# Editing an antibody Fv against a TUDOR domain protein

The target is the hypervirulence associated protein TUDOR domain-containing protein from Alphaproteobacteria.

Target sequence: MTTPYETGTRVEWDWGRGTAQGFITETFTQPVARTLKGAHVKRNASDDNPAYLIRHDSGSDVLKSHSELREA

Starting heavy chain (HC) and light chain (LC), each numbered sequentially: VH: EVTLKESGPALVKPTQTLTLTCTFSGFSLSTSRISAGWIRQPPGKALEWLANIYPTDEKAYNPSLKNRLTISKDTSKNQVVLTMTNMDPVDTATYYCARIHDNILDVWGQGTMVTVSS VL: DIQMTQSPSSLSASVGDRVTITCLASEDIWTGLAWYQQKPGKAPKLLIYAASKLQSGVPSRFSGSGSGTDYTLTISSLQPEDFATYYCQQYLDTPWTFGGGTKVEIK

Folding the sequences together gives this model.
């Protein structure tokens, strides 16, 4: 059983040779797709592996699965 | 309880621009994150998705309508607005707005009938 | 674009019958599928989401199943209030698309 991150939680993920950070802005437990900075991104969200919209520190949005994230 | 109500003209002429408004009751667009969508249904025919607007102000449009659609939010009036240009008789339909929660159209307005005729 | 093919387009049934409606997606939709009921002059009402999850307040005689491209709505014992048109809809990706509908009529 997976407990979703709350909106506003600071998270990080791997990005290139380093990491990126941002805040959770929306949680999904249903399949979801978004066009973000010209890239079409899909995640197969479920109760066991939610997906999130995240406001990256640069101001852009990203879509990531729970399994791709860790709390920062 | 969240409810939605569509408003706009019942009759438009060909080539005119249609503006439809979806008014939310039961929470505030200015203080809440909301996603909303528009769907239409020609008389006796299937449902057709038109557009979504998300809390990030990202928008998605049905590409079959060739840039005729614009969706926006008016938080001061608690409304989501759809504009559709160059109306044609084939666009005669009932137009619905709906709330999107967890990527699902879970609450629908009652619909408003728009007839496009000379 | 993901196309949804719904069958049958109409059916006649009696109260108490088991009714099955099929929806085929043109590609895998990851169970991102909803079912709606629509009565004449009314807005659609969400019945099922995630292919198989029952919306709050929907009677348990409604059930959904499927994965990949093949999805089914079942009404286990048809009631008088179930005579309506039913639509499937995929929400994996935009454009969101609906099936053509299935009209369930009294026999």
């Amino acid at each position: 059983m997976t407990t979703p991150y709350e909106t506003g939680t600071r998270v990080e993920w791997d990005w290139g040779r380093g990491t990126a950070q941002g805040f959770i802005t929306e949680t999904f437990t249903q399949p979801v797709a978004r066009t973000l900075k010209g890239a079409h991104v899909k995640r197969n969200a479920s109760d066991d592996n939610p997906a999130y919209l995240i406001r990256h520190d640069s101001g852009s949005d990203v879509l990531k699965s729970h399994s791709e994230l860790r709390e920062a | 309880e969240v409810t939605l109500k569509e408003s706009g003209p019942a009759l438009v002429k060909p080539t005119q621009t249609l503006t439809l408004t979806c008014t939310f009751s039961g929470f505030s667009l200015s203080t809440s994150r909301i996603s909303a969508g528009w769907i239409r249904q020609p008389p006796g025919k299937a449902l057709e998705w038109l557009a979504n607007i998300y809390p990030t102000d990202e928008k998605a449009y049905n590409p079959s309508l060739k840039n005729r659609l614009t969706i926006s939010k008016d938080t001061s009036k608690n409304q989501v607005v759809l504009t559709m240009t160059n109306m044609d008789p084939v666009d005669t339909a009932t137009y619905y707005c709906a709330r999107i929660h967890d990527n699902i159209l879970d609450v629908w307005g009652q619909g408003t009938m728009v007839t496009v005729s000379s | 674009d993901i196309q949804m093919t719904q069958s049958p387009s109409s059916l006649s049934a009696s109260v108490g019958d088991r009714v099955t409606i099929t929806c085929l997606a043109s590609e895998d939709i990851w169970t991102g599928l909803a079912w709606y009921q629509q009565k004449p002059g009314k807005a659609p009402k969400l019945l099922i989401y995630a292919a198989s999850k029952l919306q709050s307040g929907v009677p348990s005689r409604f059930s959904g199943s499927g994965s990949g491209t093949d999805y089914t709505l079942t009404i286990s014992s048809l009631q008088p209030e179930d005579f309506a048109t039913y639509y499937c809809q995929q929400y994996l990706d935009t454009p969101w698309t609906f099936g053509g509908g299935t009209k369930v009529e009294i026999k």

Every structure and change in binding described here is a computational prediction, unconfirmed by measurement.

## HC E58Y+D102L + LC G32W

Is the antibody a worse binder after HC E58Y+D102L + LC G32W?

Prediction: Yes, it binds far worse. In the starting design, HC Glu58 hydrogen-bonds to the backbone of target Thr35, HC Asp102 bonds to target Thr29, and LC Gly32 grazes target Pro31. With bulkier residues at all three, the candidate has no reliable placement, so the cause is unresolved. The start remains the parent sequence, on which further edits are made.

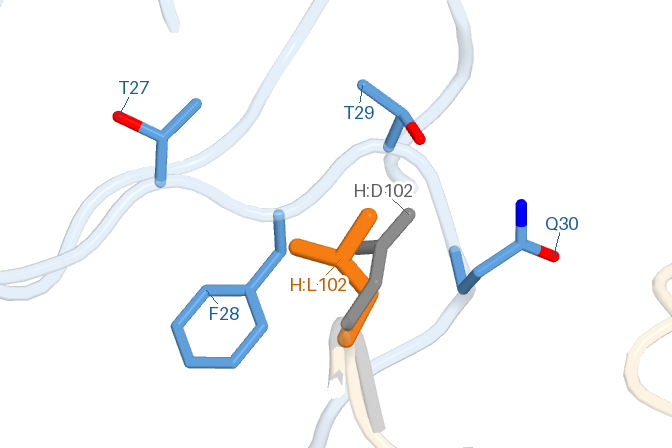
HC D102L overlaid on the parent's pose, with the old side chain gray, the new one orange and target Thr27 to Gln30 blue. The close-ups each come from a single predicted structure, whose polar contacts are dashed; some don't hold up in repeat predictions, and the text doesn't count them.

## HC T56H+D102Y

Is HC T56H+D102Y expected to enhance or reduce affinity?

Prediction: It is expected to reduce it greatly. HC Thr56 only brushes target Arg55 and Asp61, whereas HC Asp102 bonds to both the backbone and side chain of target Thr29. An aromatic ring may fit that polar site poorly, though no dependable structure shows this.

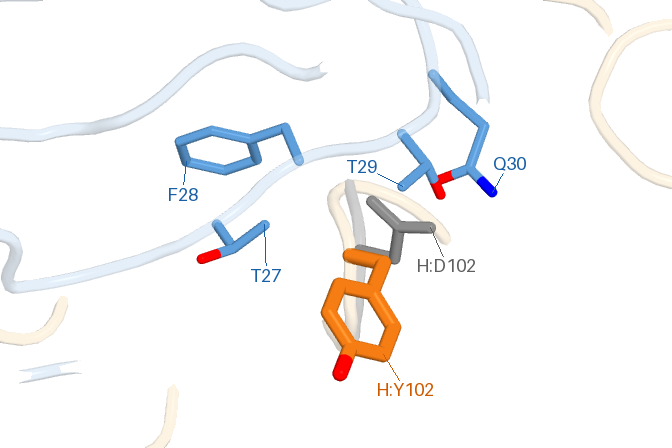
HC D102Y beside target Thr27 to Gln30.

## HC S35N+I104Y

Does HC S35N+I104Y reduce how well the antibody holds the target?

Prediction: No, the hold becomes firmer. HC Tyr104 rests against target Gln30 as isoleucine did, and HC Asn35, like serine, only skims target Glu26. Elsewhere, HC Pro55, HC Asn103 and LC Leu92 gain packing against target Glu26, Phe28 and Pro31 respectively, while LC Asp93 loses its packing against target His40. The benefit may come from the interface settling differently. Both edits enter the parent sequence.

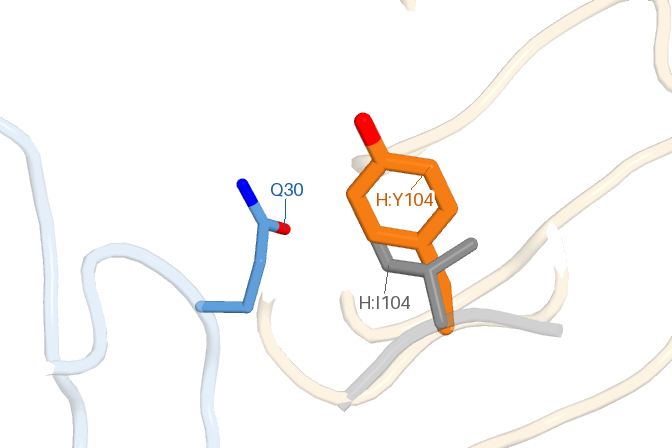
HC I104Y beside target Gln30.

## HC D102N + LC D93E

If built, would HC D102N + LC D93E beat the parent sequence at binding?

Prediction: Probably not; it would fall short. HC Asn102 keeps the hydrogen bonds to target Thr29 but stops packing against it. LC Glu93 trades contact with target Ala33 for a salt bridge to target Lys42. HC Glu58 also loses its salt bridge to target Arg34, and LC Tyr91 its packing against target Gln30, so the losses may outweigh the gain.

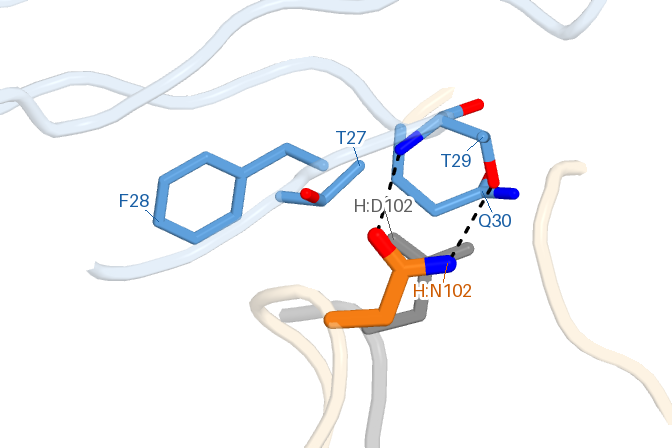
HC D102N beside target Thr27 to Gln30.

## LC L92I+D93I

Does LC L92I+D93I retain less affinity than the parent sequence?

Prediction: Yes, much less. In the parent, LC Leu92 lies against target Pro31 and pairs backbone to backbone with target Ala33, while LC Asp93 hydrogen-bonds to target His40. Isoleucine cannot make that side-chain bond, and adjacent beta-branched residues might distort the loop, but the candidate's position is too uncertain to tell.

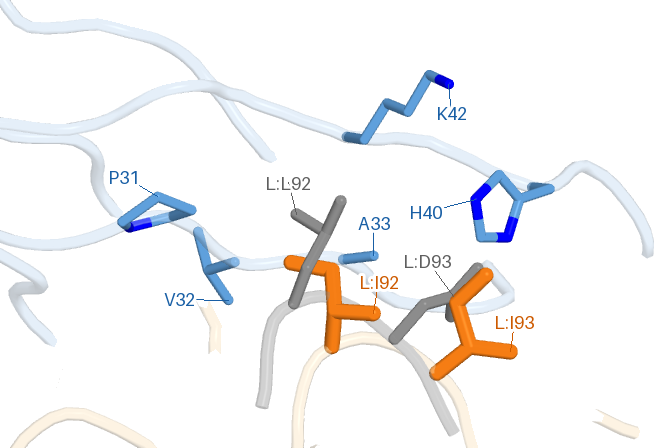
LC L92I+D93I near target Pro31, Ala33, His40 and Lys42.

## HC R33V+A60P + LC D93E

True or false: HC R33V+A60P + LC D93E would cost the antibody some binding.

Prediction: False; it gains binding. The longer LC Glu93 keeps the bond to target His40 and reaches target Lys42 for a salt bridge. HC Val33 gives up arginine's bond to the target Thr25 backbone, and HC position 60 makes no lasting contact before or after. HC Thr56 gains packing against target Leu53 and Asp61, though some contacts go, including HC Glu58's salt bridge to target Arg34. LC D93E also appeared in a losing candidate, so it cannot take sole credit. All three edits are carried forward.

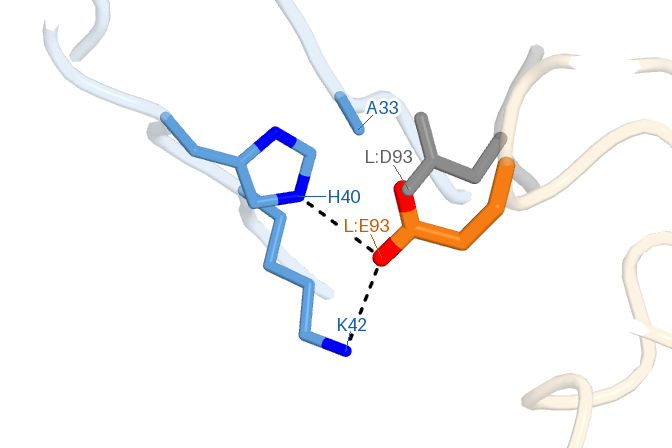
LC D93E near target Ala33, His40 and Lys42.

## HC E58Y + LC Y91F+P95A

Does HC E58Y + LC Y91F+P95A make a worse binder than the parent sequence?

Prediction: Yes, far worse. No trustworthy complex emerges. The edits remove the HC Glu58 carboxylate that bonds to target Thr35 and the LC Tyr91 hydroxyl suited to bonding target Gln30. Either loss could matter, while LC Pro95 has no stable target contact to lose.

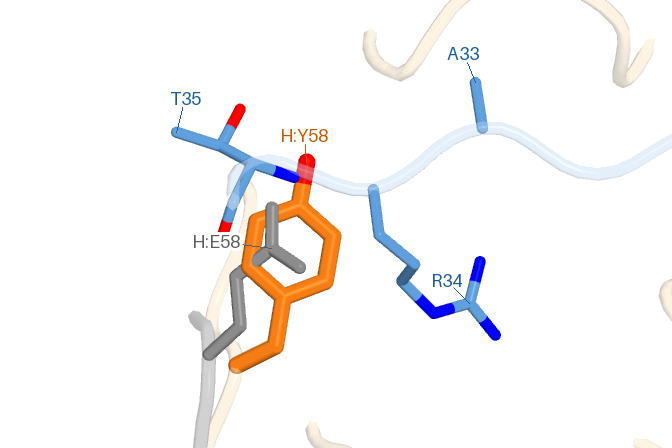
HC E58Y overlaid on the parent's pose, near target Ala33, Arg34 and Thr35.

## HC P55F+E58Y

Is HC P55F+E58Y expected to be affinity-enhancing or affinity-reducing?

Prediction: Strongly reducing. In the parent, HC Pro55 hardly reaches target Glu26, and HC Glu58 lies along target Arg34 and Thr35. Two aromatic rings may crowd this CDR-H2 surface, although the candidate cannot be placed with confidence.

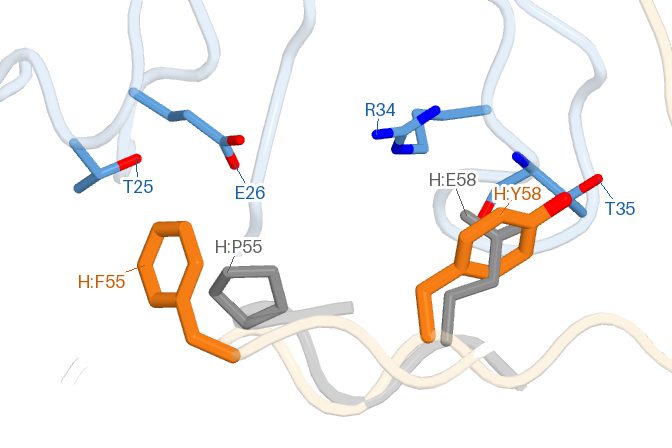
HC P55F+E58Y overlaid on the parent's pose, near target Thr25, Glu26, Arg34 and Thr35.

## HC Y54M+D102E+Y104F

Does HC Y54M+D102E+Y104F loosen the hold on the target?

Prediction: Yes, the hold is greatly reduced. The parent's HC Tyr54 and Tyr104 lean on target Arg34 and Gln30 respectively. Glutamate preserves the charge of HC Asp102, but its extra length may misalign the bonds to target Thr29. Without a credible structure, the three effects cannot be separated.

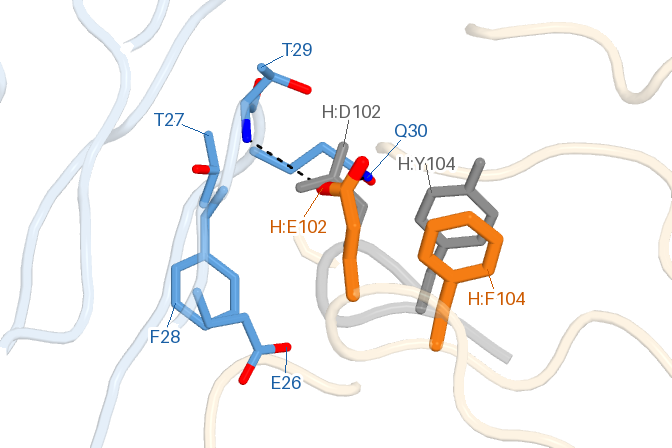
HC D102E+Y104F beside target Glu26 to Gln30.

## HC Y54L+Y104R + LC K53F

Assuming HC Y54L+Y104R + LC K53F were built, would it outbind the parent sequence?

Prediction: Probably not; it would fall far short. Phenylalanine cannot replace the salt bridge from LC Lys53 to target Asp47, and the HC rings that meet target Arg34 and Gln30 are gone too. Any of these could contribute, as the bound arrangement is unresolved.

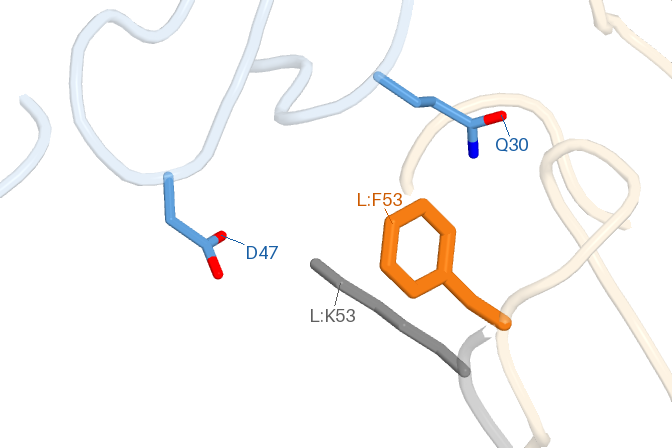
LC K53F near target Gln30 and Asp47.

## HC D102N+Y104I + LC Y91S

Does HC D102N+Y104I + LC Y91S keep less affinity than the parent sequence?

Prediction: No, it holds more. HC Asn102 packs less than aspartate, but keeps the bonds to target Thr29 and adds one from its own backbone to target Gln30. The restored HC Ile104 and new LC Ser91 only graze Gln30, where both tyrosines pressed against it. LC Lys53 gains a bond to the target Thr29 backbone. Since HC D102N earlier lost alongside those tyrosines, less bulk may help the polar contacts settle. This becomes the parent sequence.

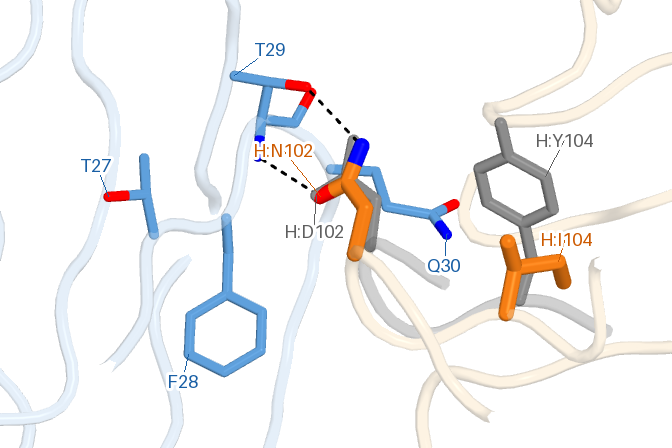
HC D102N+Y104I beside target Thr27 to Gln30.

## HC E58T+N102I

True or false: HC E58T+N102I would sacrifice some binding.

Prediction: True, much binding is lost. Threonine may be too short to reproduce HC Glu58's bonds to target Thr35, and isoleucine lacks the amide that HC Asn102 offers target Thr29. Both explanations are inferred from the parent, because the candidate finds no convincing fit.

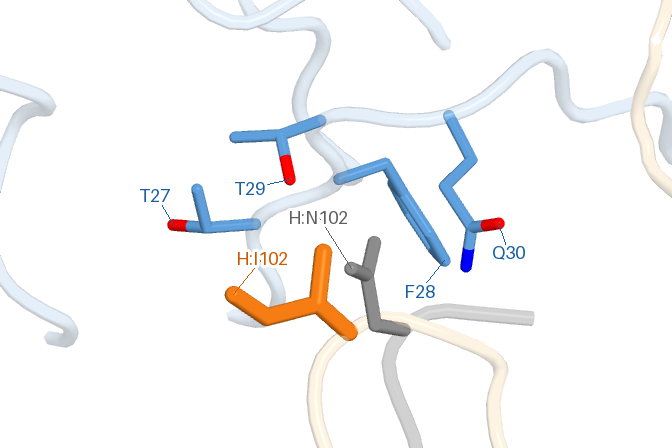
HC N102I beside target Thr27 to Gln30.

## HC Y54W+N102D+N103T

Is the antibody a poorer binder after HC Y54W+N102D+N103T?

Prediction: Yes, it binds far worse. HC Thr103 still touches target Phe28 and Val32, but loses asparagine's hydrogen bonds to target Gln30, Pro31 and Arg34. HC Trp54 keeps the packing against Arg34, and HC Asp102 still bonds to target Thr29. That makes HC N103T the likeliest cause, though it is not isolated. HC Glu58's packing against Arg34 and LC Lys53's bond to Thr29 also disappear.

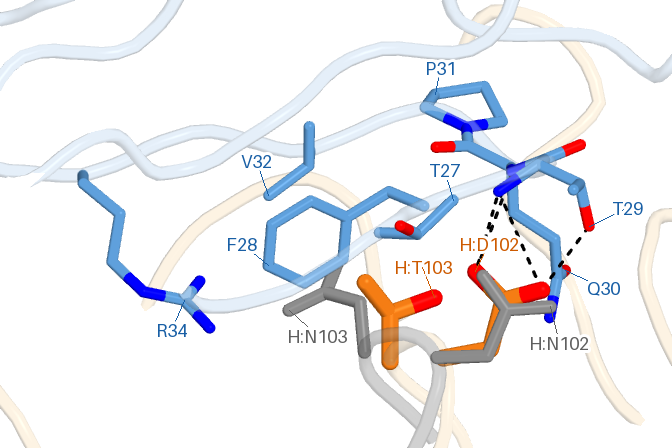
HC N102D+N103T beside target Thr27 to Val32 and Arg34.

## HC Y54W+E58N+I104S

Should HC Y54W+E58N+I104S enhance affinity or reduce it?

Prediction: It should reduce it sharply. HC Ile104 has little contact with target Gln30 to lose, whereas HC Tyr54 and Glu58 together cover target Arg34 and Thr35. Disturbing that pair is a plausible cause, but no reliable complex is available to check.

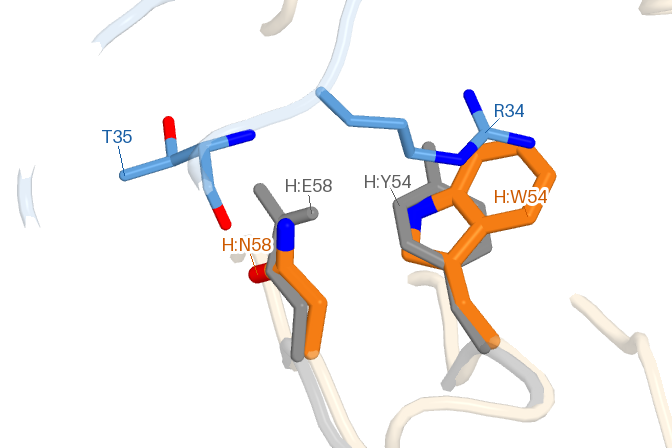
HC Y54W+E58N overlaid on the parent's pose, near target Arg34 and Thr35.

## HC I104T + LC E93D

If built, would HC I104T + LC E93D bind better than the parent sequence?

Prediction: Probably not; they would be about even. HC Thr104 hydrogen-bonds to target Gln30, which isoleucine only brushed, and LC Ser91 gains a bond there too. The shorter LC Asp93 keeps target His40 but loses the salt bridge to target Lys42. Gains and losses may cancel, and the parent sequence stays.

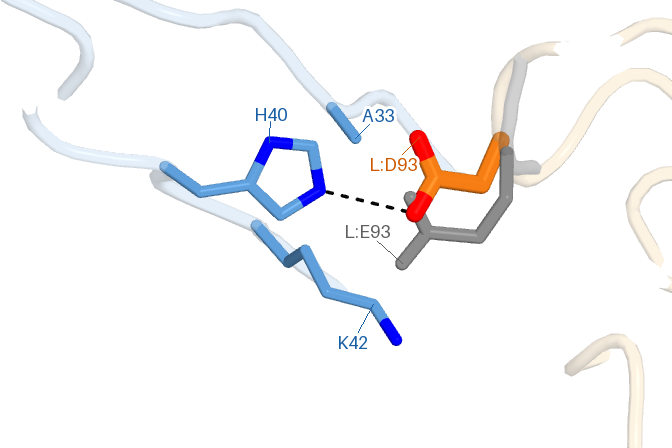
LC E93D near target Ala33, His40 and Lys42.

## What does this target want from a binder?

The best design carries HC R33V+S35N+A60P+D102N + LC Y91S+D93E. Its interface is confidently modelled, and it is predicted to bind far better than the start.

Final sequence: VH: EVTLKESGPALVKPTQTLTLTCTFSGFSLSTSVINAGWIRQPPGKALEWLANIYPTDEKPYNPSLKNRLTISKDTSKNQVVLTMTNMDPVDTATYYCARIHNNILDVWGQGTMVTVSS VL: DIQMTQSPSSLSASVGDRVTITCLASEDIWTGLAWYQQKPGKAPKLLIYAASKLQSGVPSRFSGSGSGTDYTLTISSLQPEDFATYYCQQSLETPWTFGGGTKVEIK

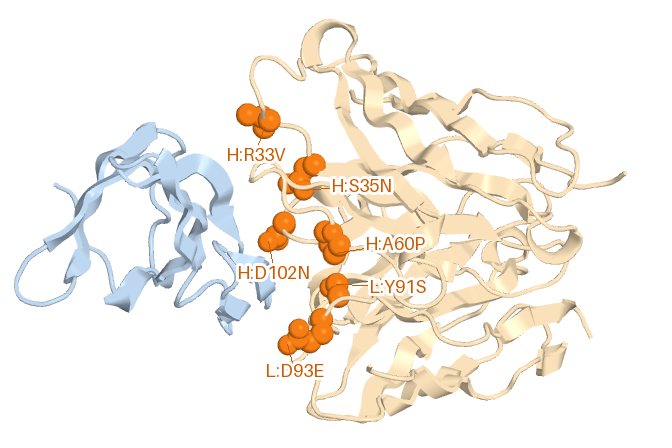
The final complex, with the target pale blue, the antibody pale orange and side chains that differ from the start as orange spheres.

The predictions favor short, polar side chains against the target loop from Thr29 to Pro31: asparagine or aspartate at HC 102, and asparagine at HC 103. Along target Arg34 and Thr35, they favor the ring of HC Tyr54 and the carboxylate of HC Glu58. HC Asn35 adds a hydrogen bond to target Glu26, and HC Thr56 meets target Leu53 and Asp61.

LC Trp30, never edited, spreads across target Pro31 and Lys42 to Asn44. Complementary charges pair LC Lys53 with target Asp47 and LC Glu93 with target Lys42, though aspartate also serves at LC 93. Near target Gln30, HC 104 and LC 91 accept several side chains, with isoleucine and serine in the best design.

The predictions disfavor candidates that put hydrophobic or longer residues at HC 102, replace HC Tyr54, Glu58 or Asn103, or remove the charge at LC 53 or 93. Every candidate combines edits, so these preferences remain inferences about individual positions.